A phenylalanine on a loop marks this site on the target, a bacterial transglutaminase-like domain-containing protein. Its partner here is a 68-residue minibinder. All structures and outcomes below are predictions from a structural model, unverified by experiment.

Target sequence: MKEFLQPGRYIDSAHPAVIEFAARNSSGNTERERAVSLYYAVRDAIRYNPFLDFSRDEAYRASACLAAGEGFCVGKAALLAACARAEGIAARVGFADVKNHLTTPALRERMGTDLFVYHGYAELLLEDKWVKATPAFNLALCRRFGVKPLEFDGREDSIFHPFDEQDRRHMEYLRDRGSHADVPAAEIMQAFREAYPVLYGLGKDAAKERFG

Starting binder: REERLARIRAMGYTKEQVIYLFVMVRSPLGNVTPEMFLEYAFPDFTPDEVYEALGFTDDDIAFMDSFR

This is the structural model for those sequences.
Amino acid sequence: MKEFLQPGRYIDSAHPAVIEFAARNSSGNTERERAVSLYYAVRDAIRYNPFLDFSRDEAYRASACLAAGEGFCVGKAALLAACARAEGIAARVGFADVKNHLTTPALRERMGTDLFVYHGYAELLLEDKWVKATPAFNLALCRRFGVKPLEFDGREDSIFHPFDEQDRRHMEYLRDRGSHADVPAAEIMQAFREAYPVLYGLGKDAAKERFG
Amino acid sequence: REERLARIRAMGYTKEQVIYLFVMVRSPLGNVTPEMFLEYAFPDFTPDEVYEALGFTDDDIAFMDSFR
Repeated sequence: MKEFLQPGRYIDSAHPAVIEFAARNSSGNTERERAVSLYYAVRDAIRYNPFLDFSRDEAYRASACLAAGEGFCVGKAALLAACARAEGIAARVGFADVKNHLTTPALRERMGTDLFVYHGYAELLLEDKWVKATPAFNLALCRRFGVKPLEFDGREDSIFHPFDEQDRRHMEYLRDRGSHADVPAAEIMQAFREAYPVLYGLGKDAAKERFG
Repeated sequence: REERLARIRAMGYTKEQVIYLFVMVRSPLGNVTPEMFLEYAFPDFTPDEVYEALGFTDDDIAFMDSFR
């Protein structure tokens, strides 16, 4: 339990900027209400941006995500967990491998895989239950794409819906990568390198070695 | 036109990164078109400018369009 209340290398909940952001955005009379307030602050104040250097620690660190005002699913999950811990709420990060069932042979050939490894979300201990929260896709992005944002009430898991509006199977959480007291960044970087070699092709190797 | 294309290239993303990230973003969100993604990722530019600047071939564009 204490390990989920203490700062980590990536869930750096003791960072002054994280403490200030969490305090500013923590409202409500109960731990659950404050967690919900923090969820929406992280979801909507931090733009989803997957155009990151995934070989850099900054992609996985809560304070870096906050400072940039943007991040991908892992960085935003780390930020929510860090904010929750700063406010005394036990928090951790979870990961799963996800498959889109609309995959075609052409997609698999072009991308090398139809599996999305290490999709990240936060888990918050609220009302004696670990509740999953997925703050990745901000409201502005969802409005632009005409999709519903993920809501969070602090009681039911907030995760991607496995079926589309016609009840056809759309997304499947295939593999639980477990829950972690800190972001397993080295493992994630290795998994990305193995699963997504197209991303690490000729031009990407140069970007991996330096800053632009 | 050429100045705008140079601005896109200066952002440092490869064609393959853009294609890959489009698929990754679309997967959990559902019906995201190439235009929606590209306008989100490159808000100052049109999709055609991005395609030209990054060297998308007709096959590349057909691949993106297969997600319509």

Every replacement is in the binder. Each variant is built on and compared with the baseline, the best design so far.

## Variant 1

Does Ser27 to Asn, in helix 2, improve predicted binding over the baseline?

Result: No, it is on a par, and Ser27 stays. Both side chains hydrogen-bond to target Asn100, which may explain the tie, although Asn gives up packing against target Phe116.

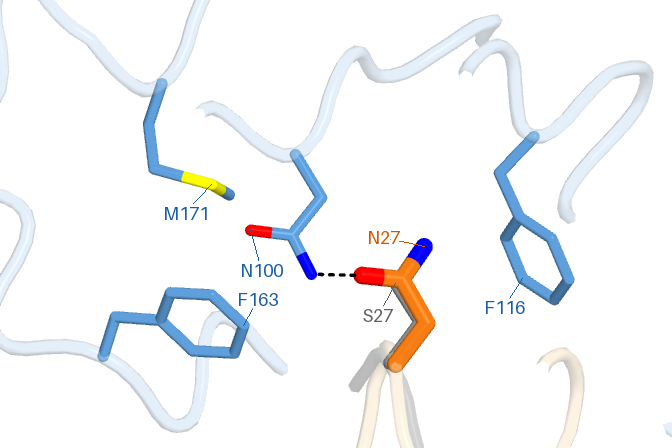
Ser27 to Asn near target Asn100 and Phe116, with the old side chain gray, the new one orange and target residues blue. Only one of the repeated predictions is pictured each time, with dashes for its possible hydrogen bonds; the description keeps to bonds found in a majority of the models.

## Variant 2

Up, down or flat: predicted binding after Met24 to Phe (helix 2) and Phe63 to Asn (helix 5)?

Result: Down, so neither is kept. Residue 24 leaves target Phe116 for Tyr196 and Leu199, while Asn63 only grazes the helix where Phe packed against target Leu107 and Arg110. Either loss could matter.

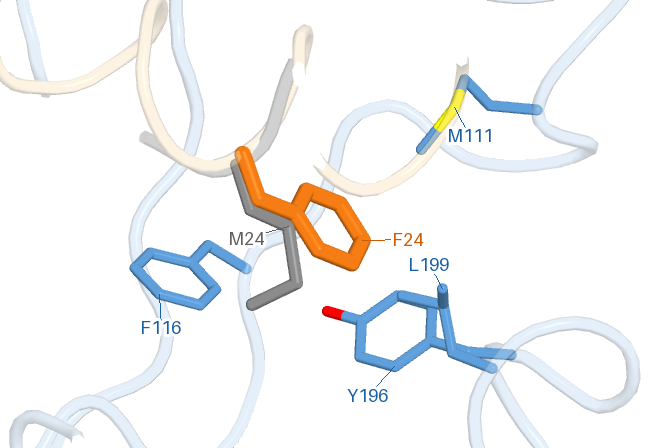
Met24 to Phe beside target Phe116, Tyr196 and Leu199.

## Variant 3

What happens to modelled binding with Tyr13 to Arg, in the loop before helix 2?

Result: It improves, and Arg13 joins the baseline. Both residues lie against target Phe51. Arginine can pair favorably with an aromatic ring, but the contacts do not explain the gain.

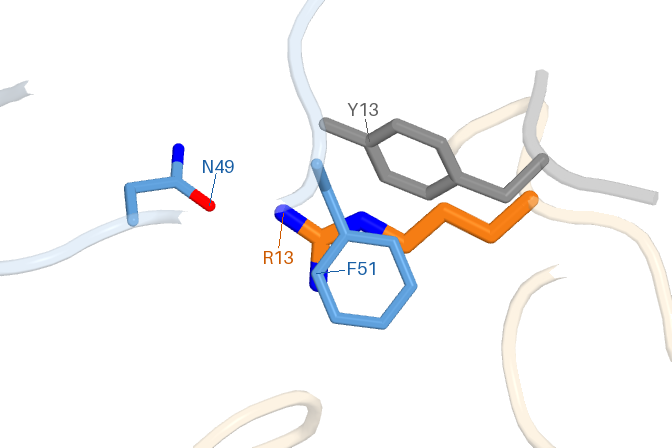
Tyr13 to Arg beside target Asn49 and Phe51.

## Variant 4

Would you expect Tyr40 to Glu, in helix 3, to loosen the binder's hold?

Result: No, the predicted hold tightens, and Glu40 is kept. Tyrosine's hydrogen bonds to target Arg47 and Tyr48 disappear. Glutamate still packs against target Leu141 and Phe145, forms a salt bridge with Arg144, and reaches Phe211 and Gly212 at the target's tail. Pairing opposite charges probably helps.

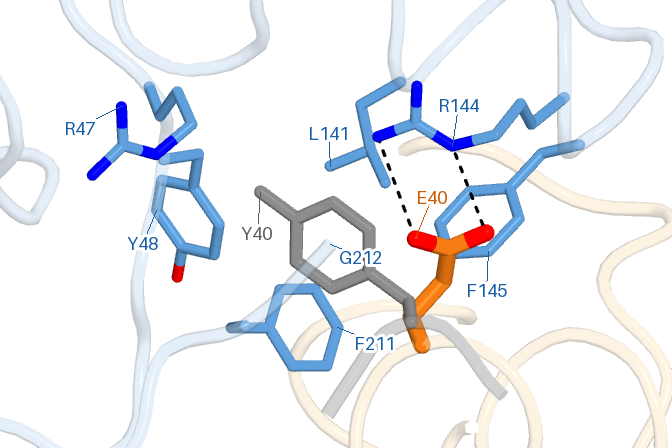
Tyr40 to Glu among target Arg47, Leu141, Arg144 and Phe145.

## Variant 5

Is Glu16 to Lys, in helix 2, predicted to bind better than the baseline?

Result: No, binding declines, and Glu16 remains. Both touch target Val198, but binder Gln17 loses target Phe51. A positive charge may be unwelcome near target Arg110, which paired with Glu16 in the starting design.

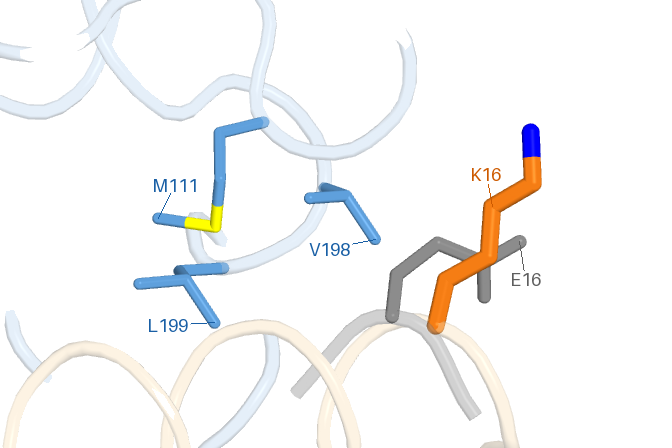
Glu16 to Lys near target Met111, Val198 and Leu199.

## Variant 6

Does computed binding go up, down or stay flat after Arg26 to Phe (helix 2) and Phe37 to Ile (helix 3)?

Result: Down, and both are dropped. Phe26 removes a like-charge approach to target Arg168 and meets target Tyr48, Phe137 and Phe145. However, residue 37 trades target Phe51 and Phe211 for Phe145, and the binder shifts. The new aromatic packing apparently fails to compensate.

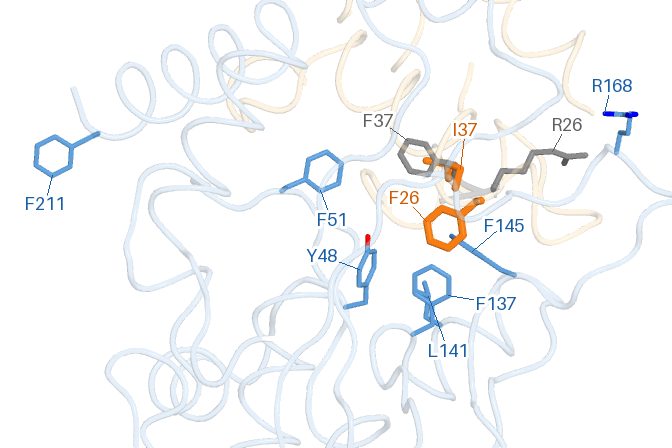
Arg26 to Phe and Phe37 to Ile among target Tyr48, Phe51, Phe137 and Phe145.

## Variant 7

What happens to predicted binding if we go with Gln17 to Arg, in helix 2?

Result: It gets much weaker, so Gln17 stays. Arginine retains target Phe51 and Leu199, adding Leu202 and a hydrogen bond to the Leu52 backbone. Yet the binder moves, and its Arg13 loses target Ala206. The longer, charged side chain may fit only by disturbing the wider interface.

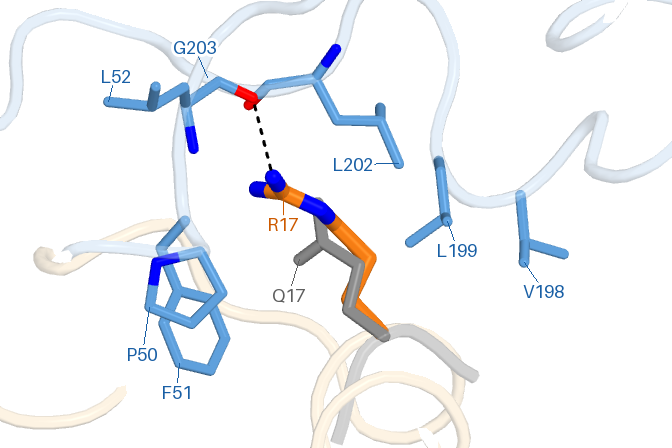
Gln17 to Arg among target Phe51, Leu52, Leu199 and Leu202.

## Variant 8

Would you expect Glu16 to Asn, Val25 to Tyr, Ala41 to Gln and Ser66 to Ile together to loosen the hold?

Result: Yes, it loosens greatly in the model, and none is kept. In helix 2, Asn16 retains target Val198, and Tyr25 spreads from target Pro50 to Tyr48, Leu141 and Phe145. In helix 3, Gln41 exchanges target Phe211 for Pro50, while Ile66 in helix 5 has no lasting contact. Crowding around Pro50 is plausible, but no replacement can be singled out.

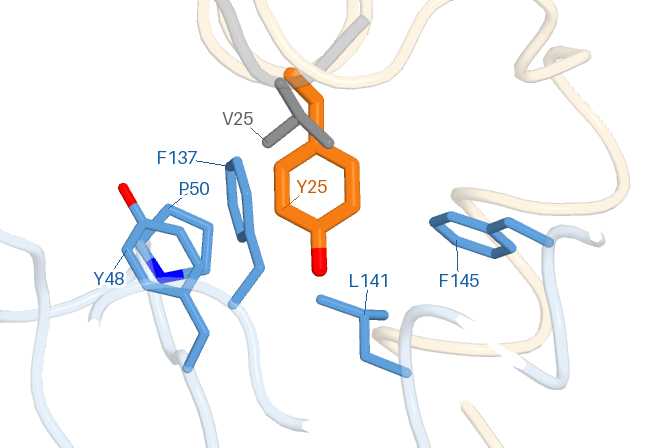
Val25 to Tyr among target Tyr48, Pro50, Leu141 and Phe145.

## Variant 9

Do Val32 to Thr, in the loop after helix 2, and Phe63 to Met improve predicted binding?

Result: No, it declines sharply, and the baseline stands. Thr32 still meets target Phe145, and Met63 keeps target Arg110 while swapping Ala106 for Leu107. A hydroxyl may suit Phe145 less well than valine's methyl, but these modest changes hardly explain so large a drop.

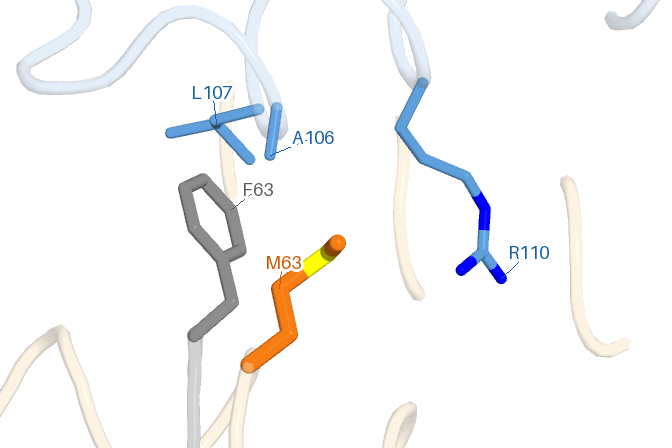
Phe63 to Met beside target Ala106, Leu107 and Arg110.

## Variant 10

Up, down or flat: modelled binding after Met24 to Phe and Val32 to Tyr?

Result: Far down, and both are discarded. Met24 rests on target Phe116 and Val32 on target Phe145 in the baseline, but the variant cannot be placed reliably. The rings may be too bulky, though neither is tested alone.

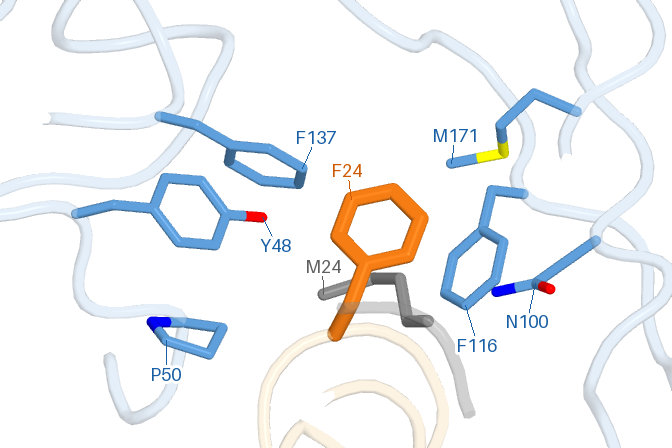
Met24 to Phe near target Asn100, Phe116 and Phe137.

## Variant 11

What happens to predicted binding with Arg13 to Met, Tyr20 to His, Ser27 to Leu and Leu29 to Gln?

Result: It becomes far weaker, and nothing carries forward. No trustworthy pose emerges. In helix 2, the replacements remove Ser27's hydrogen-bonding hydroxyl beside target Asn100 and put polar groups where Tyr20 meets target Met111 and Leu199 and where Leu29 meets target Phe137 and Phe145. Loop residue 13 also loses its charge. Several mismatches may add up.

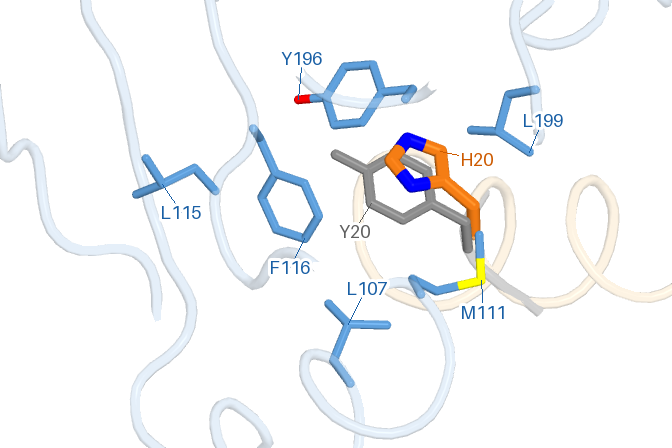
Tyr20 to His near target Met111, Phe116 and Tyr196, with the variant overlaid on the baseline's pose.

## Variant 12

Would you expect Arg26 to Tyr and Phe63 to Tyr to loosen the binder's grip?

Result: Yes, the computed grip loosens, so both are dropped. Tyr26 leaves target Arg168 for Tyr48, Pro50 and Phe145, and Tyr63 adds a hydrogen bond to the target Leu107 backbone. As in variant 6, the binder shifts, suggesting that a ring at 26 pulls it out of position.

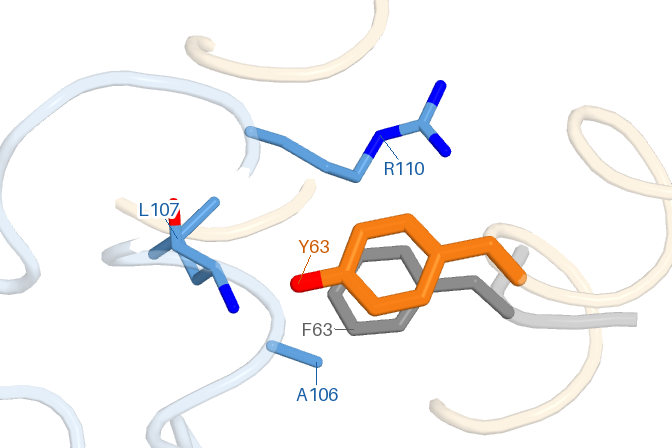
Phe63 to Tyr beside target Ala106, Leu107 and Arg110.

## Variant 13

Compared with the baseline, do Pro28 to Phe (helix 2) and Met36 to Ala (helix 3) improve predicted binding?

Result: Yes, it improves, and both are adopted. Phe28 keeps proline's contacts with target Phe137, Phe160 and Met171 and extends to Val98 and His119. Ala36, though smaller, still touches target Phe145. Better filling of a largely nonpolar pocket is a likely reason, but the two effects are not separated.

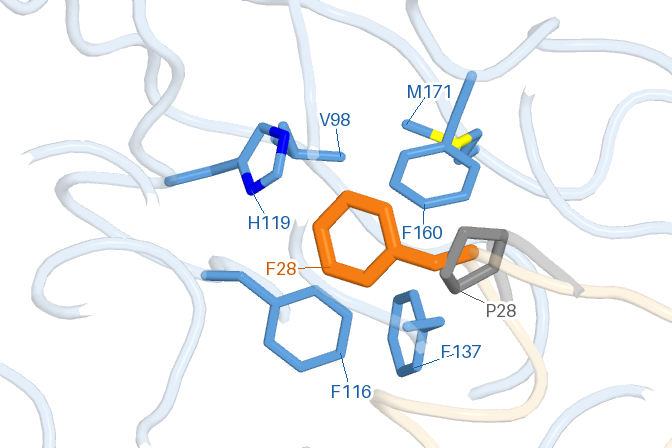
Pro28 to Phe among target Val98, His119, Phe137, Phe160 and Met171.

## Variant 14

Up, down or flat: predicted binding after Phe63 to Asn alone?

Result: Flat, and the baseline keeps Phe63. Its packing on target Thr104 and Leu107 gives way to a faint touch on Ala106 and Leu107, while binder Phe67 picks up Leu107. The ring at 63 seems dispensable here, which casts suspicion on Phe24 in variant 2, although that baseline differed.

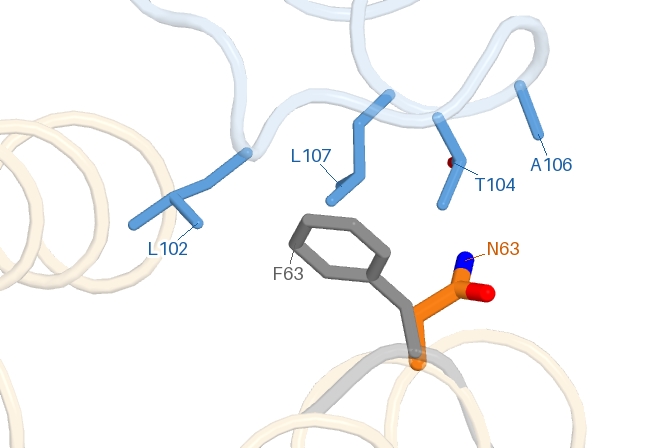
Phe63 to Asn near target Thr104, Ala106 and Leu107.

## Variant 15

What happens to computed binding with Gly30 to Ala, in the loop after helix 2, and Glu40 to Arg?

Result: It gets much weaker, and neither is retained. Residue 30 goes from brushing target Val147 to packing on Phe163, and the binder shifts. Arg40 replaces the salt bridge with a like charge beside target Arg144. That reversal is a likely cause, consistent with variant 4, though Ala30 may contribute.

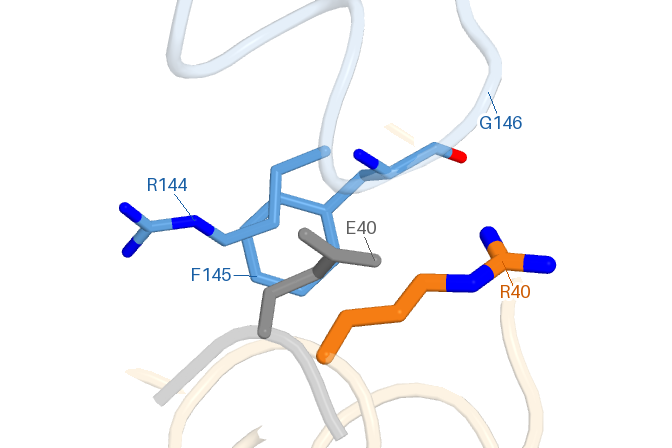
Glu40 to Arg near target Arg144 and Phe145, with the baseline overlaid on the variant's pose.

## Variant 16

Would you expect Tyr20 to Phe, Leu21 to Asn, Phe63 to Asn and Phe67 to Leu to loosen the hold?

Result: No, they are predicted to tighten it, and all four are kept. In helix 2, Phe20 loses a hydrogen bond to target Tyr196 but keeps its nonpolar packing and adds Thr113. Asn21 stays against target Pro50 and Phe51 and hydrogen-bonds to the Pro50 backbone. In helix 5, Asn63 hydrogen-bonds to target Thr104, and Leu67 extends from target Leu102 to Thr103. The new polar pairings may help, but the credit belongs to the set.

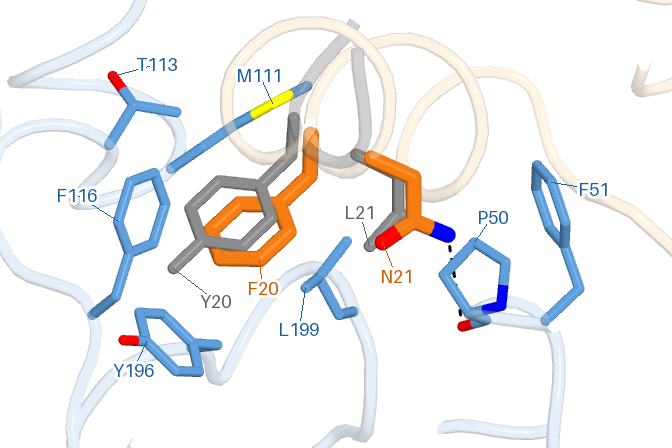
Tyr20 to Phe and Leu21 to Asn near target Pro50, Phe51, Met111 and Tyr196.

## What the target wants

Variant 16, which also carries the replacements from variants 3, 4 and 13, is the best design. It has a confidently modelled interface and is predicted to bind far better than the start.

Final binder: REERLARIRAMGRTKEQVIFNFVMVRSFLGNVTPEAFLEEAFPDFTPDEVYEALGFTDDDIANMDSLR

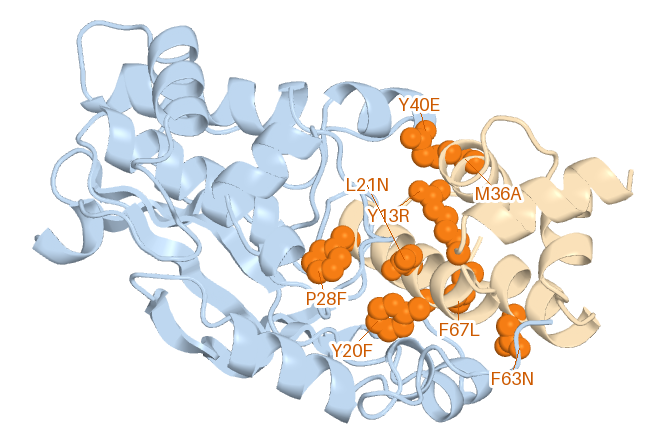
The final complex, with the target pale blue, the binder pale orange and side chains that differ from the start as orange spheres.

The predictions favor a nonpolar core on binder helix 2: Phe20 against target Met111, Tyr196 and Leu199, Met24 against target Phe116, Phe28 in the pocket lined by target Phe137 and Phe160, and Leu29 beside target Phe145. Around it, they favor Arg13 and Phe37 on target Phe51, compact Val32 on target Phe145, and an acid at 40 facing target Arg144. Small polar side chains at binder positions 21, 27 and 63 suit the target's Pro50 backbone, Asn100 and Thr104, respectively.

The predictions disfavor Lys16 and Arg17 in the binder. Arg40 and rings at 24, 25, 26 or 32 also look risky, though these appear only in combinations. Extra local contacts tend not to pay when the whole binder moves to make them.